Side-chain substitutions in a minibinder against a DUF5071 domain-containing protein

Target, a DUF5071 domain-containing protein from Eubacteriales: MDKDLYIPKSKYDFETVERIRLTDPENIQDILPQIFQWIEDINWPIAPELVKILAGFDEMIIPYVIDLIQNPNGLREYSIYYFMLPLLSNKQLHLLKDELERVTNNPSFFESAEGYDKIAIKYIEKIY

Starting minibinder: DDAELLSAYLAGEIDPEEPMRRMGLQLPGLERIERRLRFYKLLLKQEEEREARGEPNAGRLTPEERAAAQQRIANLERKLREHREDAAQ

Predicted structure:
């Protein structure tokens, strides 16, 4: 399998997004880190659809969601909190429970300044 | 229904910022990037002014947090340049 066919080449590469949508997620599991780079800026034309597609990828995305929450850059964590978390199933949110509790109870300076601790509370409440 | 608004946004049916405005959340957009850029620059400027006045650092930015704020500024400025270059095409 040529993995390069499943990595977007630009913020306008809807053809590759369609390939990602149509393939079995297990076929591209090892390139998920490269694909996740394309949701960094939700203003990129392909990013909203990629968020929707990736949110449907079951449990395999959860480690990458945790990694983005724990390694923020001022952009990518915004895509997660505002656009991906609303699309996750309760099963997926349960796998994020410990990280969301950390954000709620012991936020970093920037998590508090951005209000992500208040967003995390809302998703913890949905699990119950 | 918030879930319907976000679905319509992701389907490209409505303005990206419309669902979040209705839900009272800050929405993504070029204006958000500019606001966050101003926020981080102001944060660093205020920290520098406190240091110049000799105020205690308790409850203020650590060196690691300052480096992270500078990294965020660099990231946001790169994104603004990308958007401006696209608009010039």
């Amino acid at each position: 399998m040529d993995k390069d066919l499943y990595i977007p080449k630009s913020k306008y590469d809807f053809e590759t997004v369609e390939r990602i949508r149509l393939t079995d997620p297990e076929n591209i599991q090892d390139i998920l880190p490269q694909i996740f780079q394309w949701i960094e800026d939700i203003n990129w034309p392909i990013a909203p659809e990629l968020v929707k597609i990736l949110a449907g990828f079951d449990e395999m995305i959860i480690p990458y969601v945790i990694d983005l929450i724990q390694n923020p850059n001022g952009l990518r964590e915004y895509s997660i909190y505002y656009f991906m978390l609303p699309l996750l199933s309760n099963k997926q949110l349960h796998l994020l429970k410990d990280e969301l509790e950390r954000v709620t109870n012991n936020p970093s300076f920037f998590e508090s300044a951005e209000g992500y601790d208040k967003i995390a509370i809302k998703y913890i409440e949905k699990i119950y | 229904d918030d879930a319907e608004l976000l679905s319509a946004y992701l389907a490209g049916e409505i303005d990206p910022e419309e669902p979040m405005r209705r839900m009272g959340l800050q929405l993504p957009g070029l204006e958000r990037i500019e606001r966050r850029l101003r926020f981080y620059k102001l944060l660093l400027k205020q920290e520098e002014e406190r240091e110049a006045r000799g105020e205690p650092n308790a409850g203020r930015l650590t060196p690691e947090e300052r480096a992270a704020a500078q990294q965020r500024i660099a990231n946001l400025e790169r994104k603004l340049r990308e958007h401006r270059e696209d608009a010039a095409q």

No experiment stands behind the structures or binding outcomes described here; all were computed.

Trial 1. It seemed from the prediction that the binder substitutions R72K and R78Q left affinity lower than that of the starting design, which remained the template, meaning the best design so far. Both lay in helix 4, where one kept a positive charge and the other removed one. Neither design could be placed reliably on the target, so no contact explained the decline.

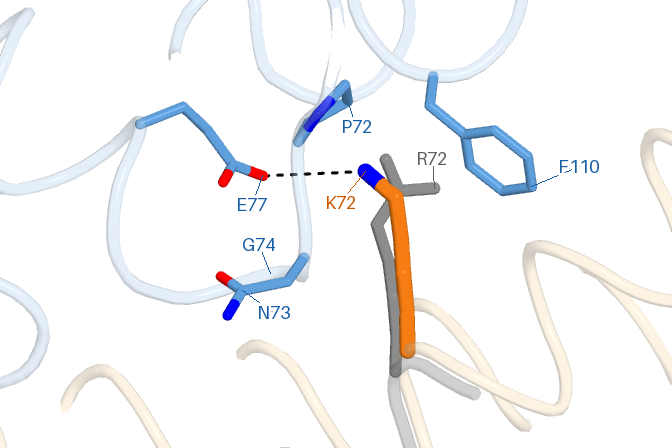
Binder substitution R72K, with the old side chain in gray, the new one in orange, and target residues P72, N73, G74, E77 and F110 in blue. Only one of the repeated predictions is pictured each time, with dashes for its possible hydrogen bonds; the description keeps to bonds found in a majority of the models.

Trial 2. The variant carrying E65D, A69S and E82L was set against the template, and its predicted binding was found to be inferior. Along helix 4, an acid was shortened, an alanine gained a hydroxyl and another acid became hydrophobic. Aspartate and serine favor helices less than the residues they replaced, which may have mattered, but the binding position was uncertain before and after. The template stood.

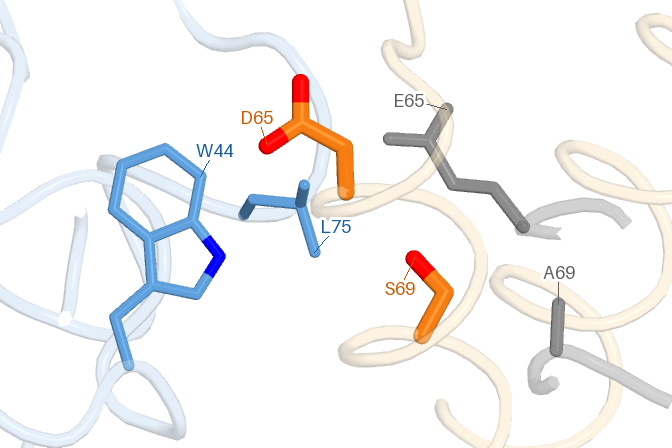
E65D and A69S with target W44 and L75, the old binder laid onto the new pose.

Trial 3. The computed affinity conferred by M20R roughly equaled that of the template, and the substitution was not kept. It exchanged a flexible hydrophobic side chain in helix 2 for a long, positively charged one. Neither design had a well-defined placement, so the trial said little about which chemistry the target preferred there.

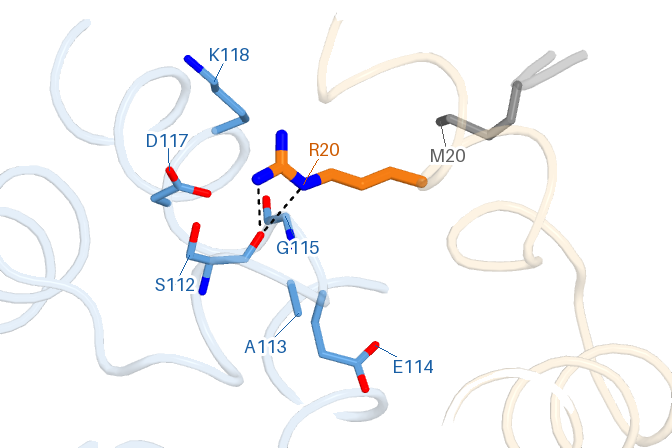
M20R with target S112, A113, E114 and G115, the old binder laid onto the new pose.

Trial 4. It appeared that L10I and K79N left predicted affinity about where it was. The first moved a branch point in a hydrophobic side chain of helix 1, and the second replaced a positive charge in helix 4 with a short, neutral amide. How the binder met the target remained unresolved, and neither was carried forward.

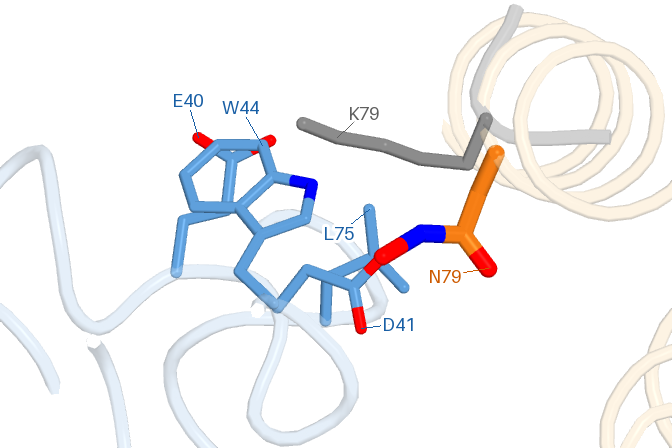
K79N with target E40, D41, W44 and L75.

Trial 5. When the variant with Q26D, Y40S and A68L was compared with the template, its modelled binding proved inferior. It put an acid in a loop, removed an aromatic ring from helix 3 and added bulk to helix 4. With no dependable complex for either design, the loss could not be traced to any one change. The template was retained.

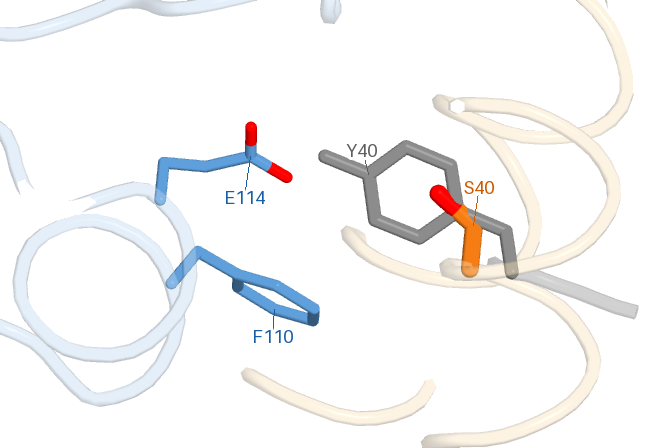
Y40S with target F110 and E114.

Trial 6. The predicted affinity conferred by R36H exceeded that of the template. The binder now took up a well-defined position, in which H36 of helix 3 formed a hydrogen bond to target E114. As the only substitution, R36H could be credited with the gain. Arginine can also bond to a carboxylate, so the advantage may have come from the fit of the more compact histidine. This variant became the template.

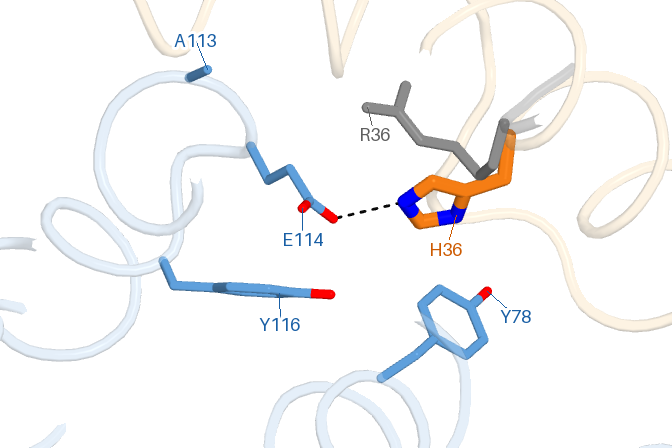
R36H with target Y78, A113, E114 and Y116.

Trial 7. Together, G29H and F39L seemed to leave computed affinity far lower. In the template, the backbone of loop residue G29 hydrogen-bonded to target N43, and F39 in helix 3 rested against target A113 and E114. The variant could no longer be placed reliably. The loop may have needed glycine's flexibility, or leucine may have covered less surface than the ring. Both substitutions were dropped.

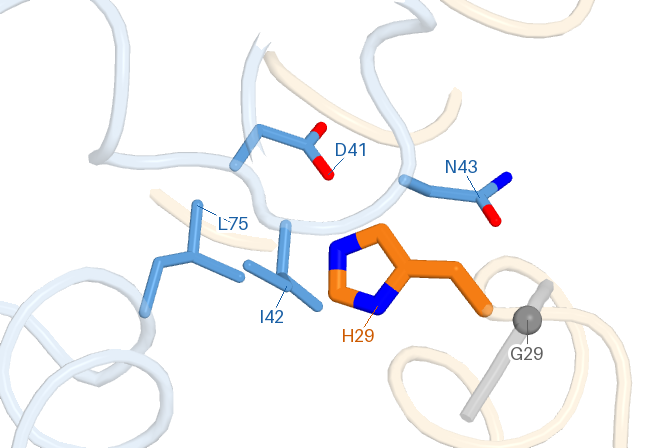
G29H with target D41, I42, N43 and L75.

Trial 8. The Q26F and L43M variant was set against the template, and its binding was predicted to be inferior. Binder loop residue Q26 had made a backbone hydrogen bond to target Y78 and touched target Y82, while L43 in helix 3 lay against target F109 and F110. Branched leucine plausibly suited those rings better than flexible methionine, but the variant had no settled placement and either change could have been responsible. Neither was kept.

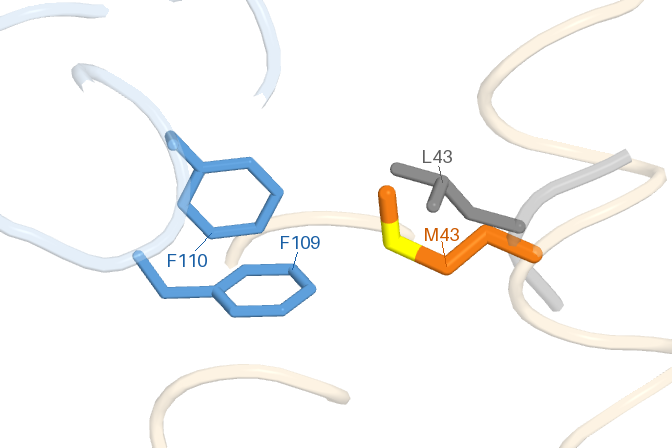
L43M with target F109 and F110.

Trial 9. The modelled affinity conferred by M20H, L76V and K79Y trailed far behind that of the template. Binder M20 had touched target E114, and L76 in helix 4 had touched target L75. Binder K79 had formed a salt bridge with target E40 while lying against target D41 and L75. Removing a positive charge beside two acids was a plausible cost, although three residues changed and the variant's position became uncertain. The template stood.

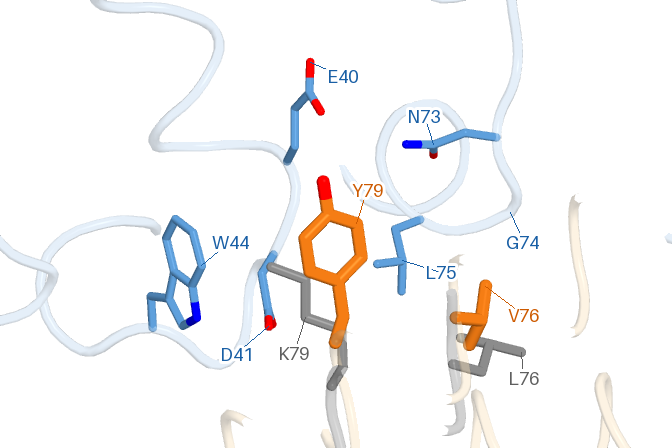
K79Y and L76V with target E40, D41, W44, G74 and L75.

Trial 10. It seemed that E17P and A68L left predicted affinity lower. Binder E17 in helix 2 had contacted target K118, and A68 had sat against target F110; the variant lacked a trustworthy binding position. Proline, which has no backbone NH, may have disturbed the helix, or leucine may have crowded the target's ring. Both were discarded.

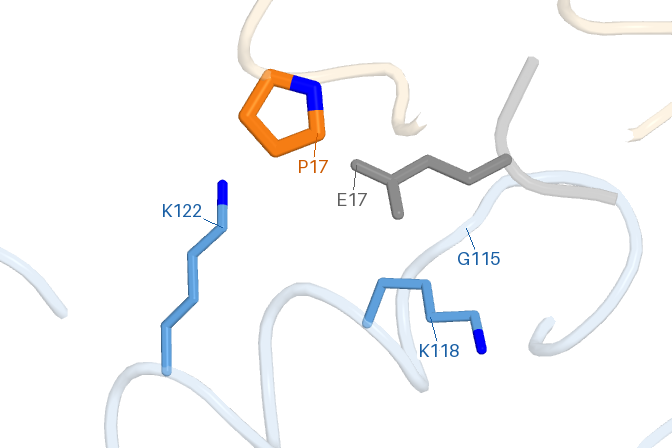
E17P with target G115, K118 and K122, the variant laid onto the earlier design's pose.

Trial 11. The E65N and K79R variant was weighed against the template, and its computed binding was found to be far superior. Where binder K79 had formed a salt bridge with target E40, R79 bridged to both E40 and D41 of the target, kept the contact with target L75 and reached target W44. Arginine's broad, flat guanidinium group suits a site where carboxylates adjoin an aromatic ring. Binder N65 touched target F110, whereas E65 had also touched target F109. Elsewhere, binder Y9 gained contact with target F109, and binder L25 with target E114. The contacts suggested the arginine as the main contributor, though this trial did not isolate it. Both substitutions entered the template.

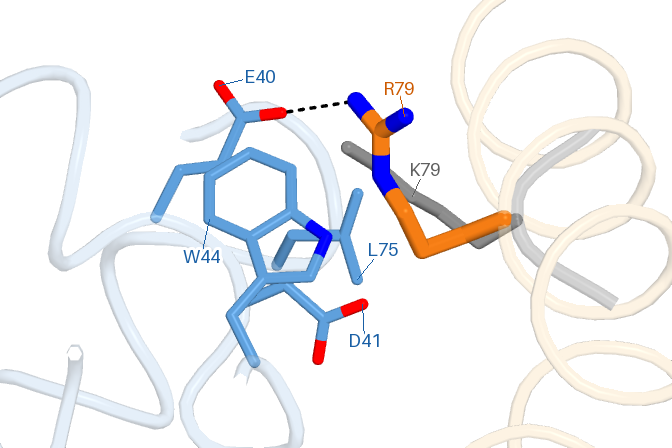
K79R with target E40, D41, W44 and L75.

Trial 12. The affinity expected from Y40K and R60K fell far short of the template's. Binder Y40 had done two jobs, pressing against target F110 and hydrogen-bonding to target E114, while loop residue R60 lay against target F109. Lysine can pair with an acid but offers no flat surface to a phenylalanine, which may be why the variant lost its defined placement. The template was unchanged.

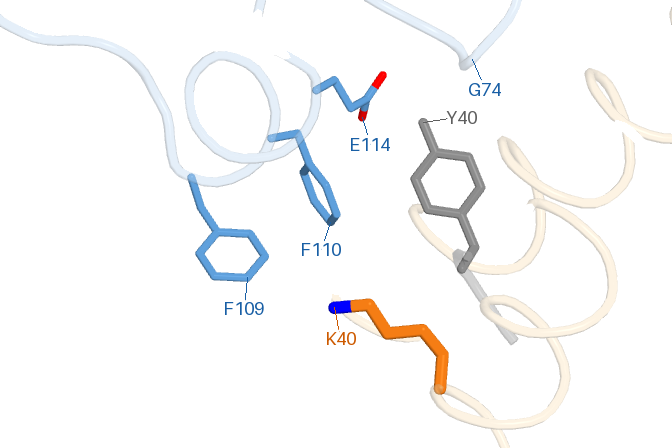
Y40K with target G74, F109, F110 and E114, the variant laid onto the earlier design's pose.

Trial 13. Y9A, R32Q and H36Q appeared to leave modelled affinity lower. In helix 1, A9 lost the contacts that tyrosine had made with target F109 and A113. In helix 3, Q32 stayed against target Y78 but gave up a hydrogen bond to the backbone of target G74. Binder Q36 took over that bond and kept one to target E114. Farther away, binder A68 gained contact with target F110, but binder L25 left target E114, and R79 lost its salt bridge to target E40 and its close packing with target D41. The losses presumably outweighed the gains, and none of these substitutions was kept.

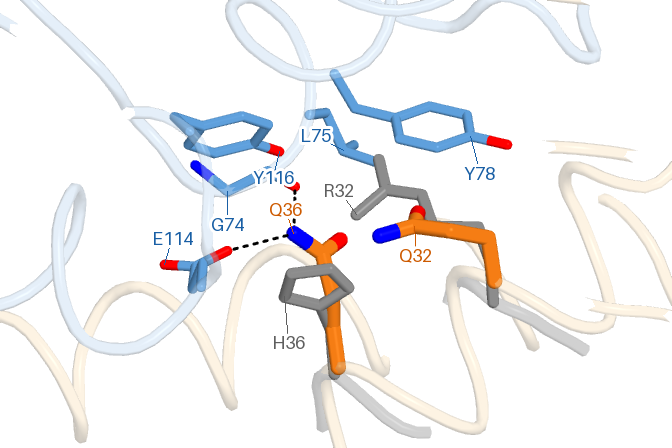
R32Q and H36Q with target G74, L75, Y78, E114 and Y116.

Trial 14. The variant with F39L, N65E and R79Y was set against the template, and its predicted binding was far inferior. Binder F39 had touched target E114, N65 had touched target F110, and R79 had paired with target E40 and D41. The variant could not be positioned with any certainty. Tyrosine cannot replace those salt bridges, and it had also appeared at this position in the large loss of trial 9. However, F39L had accompanied a large loss in trial 7, so the blame could not be divided. The template stood.

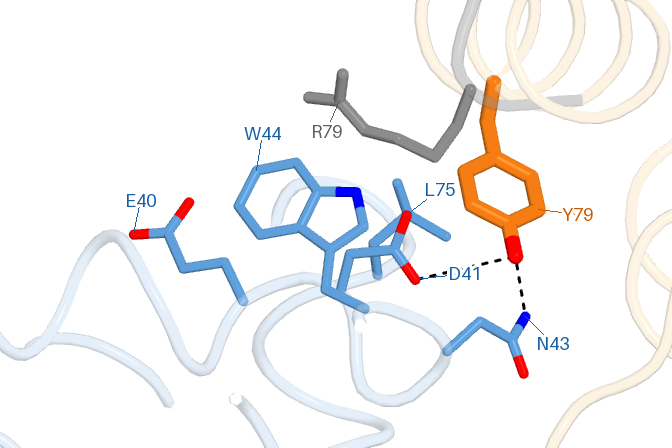
R79Y with target E40, D41, N43, W44 and L75.

Trial 15. The computed affinity conferred by M20R, Q46V and L76M exceeded that of the template. Binder M20 had shared a backbone-to-backbone hydrogen bond with target A113; R20 bonded to the backbone of both target S112 and A113 while staying against target E114 and G115. Arginine's several donors suit exposed carbonyls, and its lack of effect in trial 3 may have reflected a binder that was not yet seated. Binder M76 touched target G74 instead of target L75, and position 46 in helix 3 had no lasting contact before or after. Binder I33 and A68 gained contacts with target L75 and F110, respectively, while binder Y9, L25 and Q26 lost theirs with target A113, E114 and Y82. All three substitutions were carried forward, with their separate effects unknown.

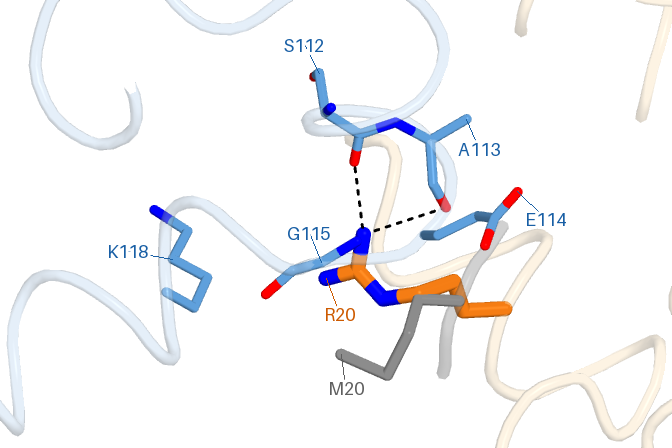
M20R with target S112, A113, E114, G115 and K118.

Trial 16. It seemed that R20Y and A68T left predicted affinity far lower. Binder Y20 lay along target A113, E114 and G115 but made none of arginine's hydrogen bonds to the target backbone. Binder T68 still touched target F110, and binder P16 gained contact with target S112. The missing bonds offered one explanation, and the extra bulk and weaker helix preference of threonine another. Neither substitution was retained.

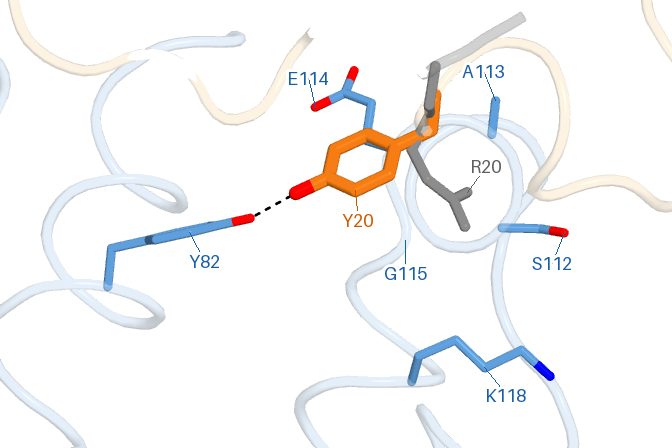
R20Y with target Y82, S112, A113, E114 and G115.

Trial 17. The R32Q and R72M variant was compared with the template, and its modelled binding proved far inferior. Binder R72 had formed salt bridges with target E77 and E114. Methionine kept its contacts with target N73, G74 and F110 and added target P72, but could not pair with either acid. Binder Q32 again lacked the bond to target G74, and R20 lost its bonds to the target backbone. New polar links from binder E17, L27 and H36 to target K118, Y78 and E114, respectively, did not compensate. Filling the space apparently could not replace the arginines' polar interactions, though neither change was isolated. The template stood.

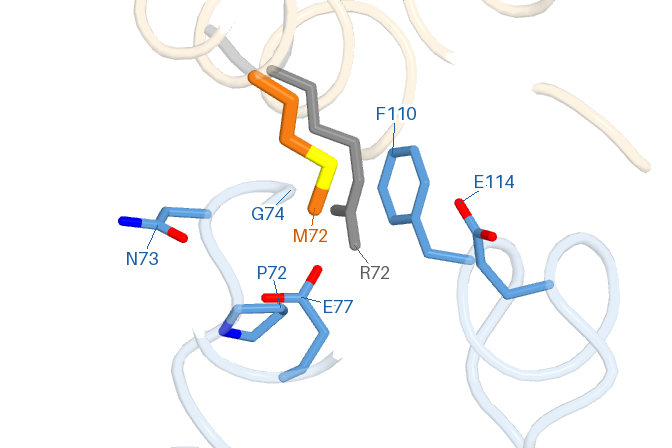
R72M with target N73, G74, E77, F110 and E114.

Trial 18. The predicted affinity conferred by R79K trailed that of the template. In this template, binder R79 formed a salt bridge with target D41 and lay against target W44 and L75. Lysine bridged to target E40 instead and still touched target D41 and L75, but lost the tryptophan contact. This single substitution preserved the charge, suggesting that arginine's shape and reach also mattered. R79 stayed.

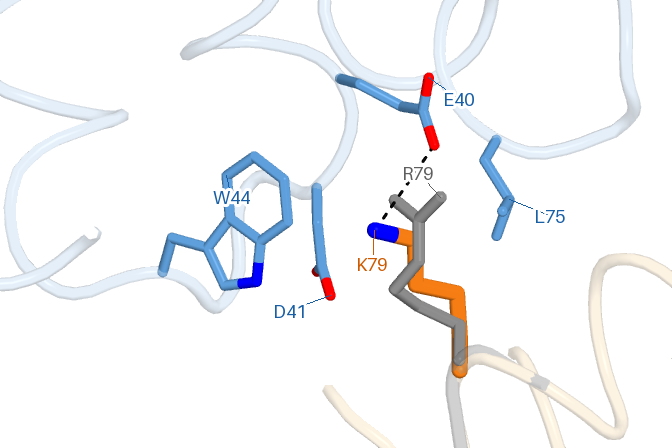
R79K with target E40, D41, W44 and L75.

Trial 19. It appeared that L30V and A68G left computed affinity higher. In helix 3, V30 rested against target N43 as leucine had. Binder G68 only grazed target F110, and N65 lost its contact with that ring. The contacts did not explain the gain. Relief of crowding at binder position 68 was conceivable, since leucine and threonine there had appeared only in poorer variants, but that position was never changed alone. Both substitutions were kept.

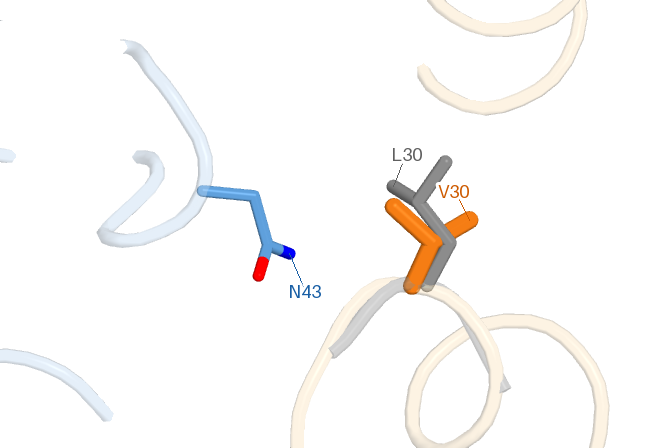
L30V with target N43.

The best design overall came from trial 19 and was predicted to bind far better than the start, with a well-defined interface. It carried M20R, L30V, R36H, Q46V, E65N, A68G, L76M and K79R.

Its sequence: DDAELLSAYLAGEIDPEEPRRRMGLQLPGVERIERHLRFYKLLLKVEEEREARGEPNAGRLTPENRAGAQQRIANMERRLREHREDAAQ

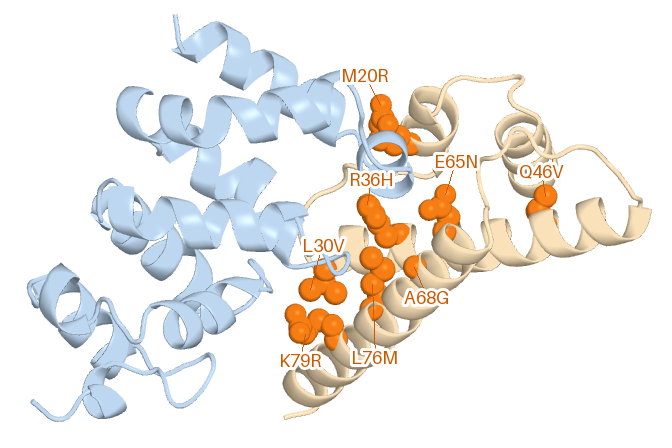
The whole final complex, with the target in pale blue, the binder in pale orange and the side chains that differ from the start as orange spheres.

Against this target, the predictions favored arginines placed to meet acids and exposed backbone. Binder R79 paired with target D41 beside target W44, and outperformed lysine in a direct comparison. Binder R72 bridged target E77 and E114, R20 bonded to the backbone of target S112 and A113, and R32 to that of target G74, although support for these three came from combined substitutions. At binder position 36, next to target E114, the smaller histidine was preferred to arginine.

The predictions also favored broad or hydrophobic side chains around target F109 and F110, supplied by binder Y9, Y40, L43, R60 and L61. Binder Y40 added a hydrogen bond to target E114, and F39 covered target A113. Further polar contacts, never tested by substitution, joined binder N75 to target N73, binder H83 to target D41, and binder D86 to target K11 and Y12.

Apart from lysine at position 79, the changes to avoid were inferred from groups of substitutions. The predictions disfavored variants that removed the binder's aromatic rings at 9, 39 or 40, neutralized 32, 72 or 79, put a ring at 20, enlarged 68, replaced the loop glycine at 29, or introduced proline at 17.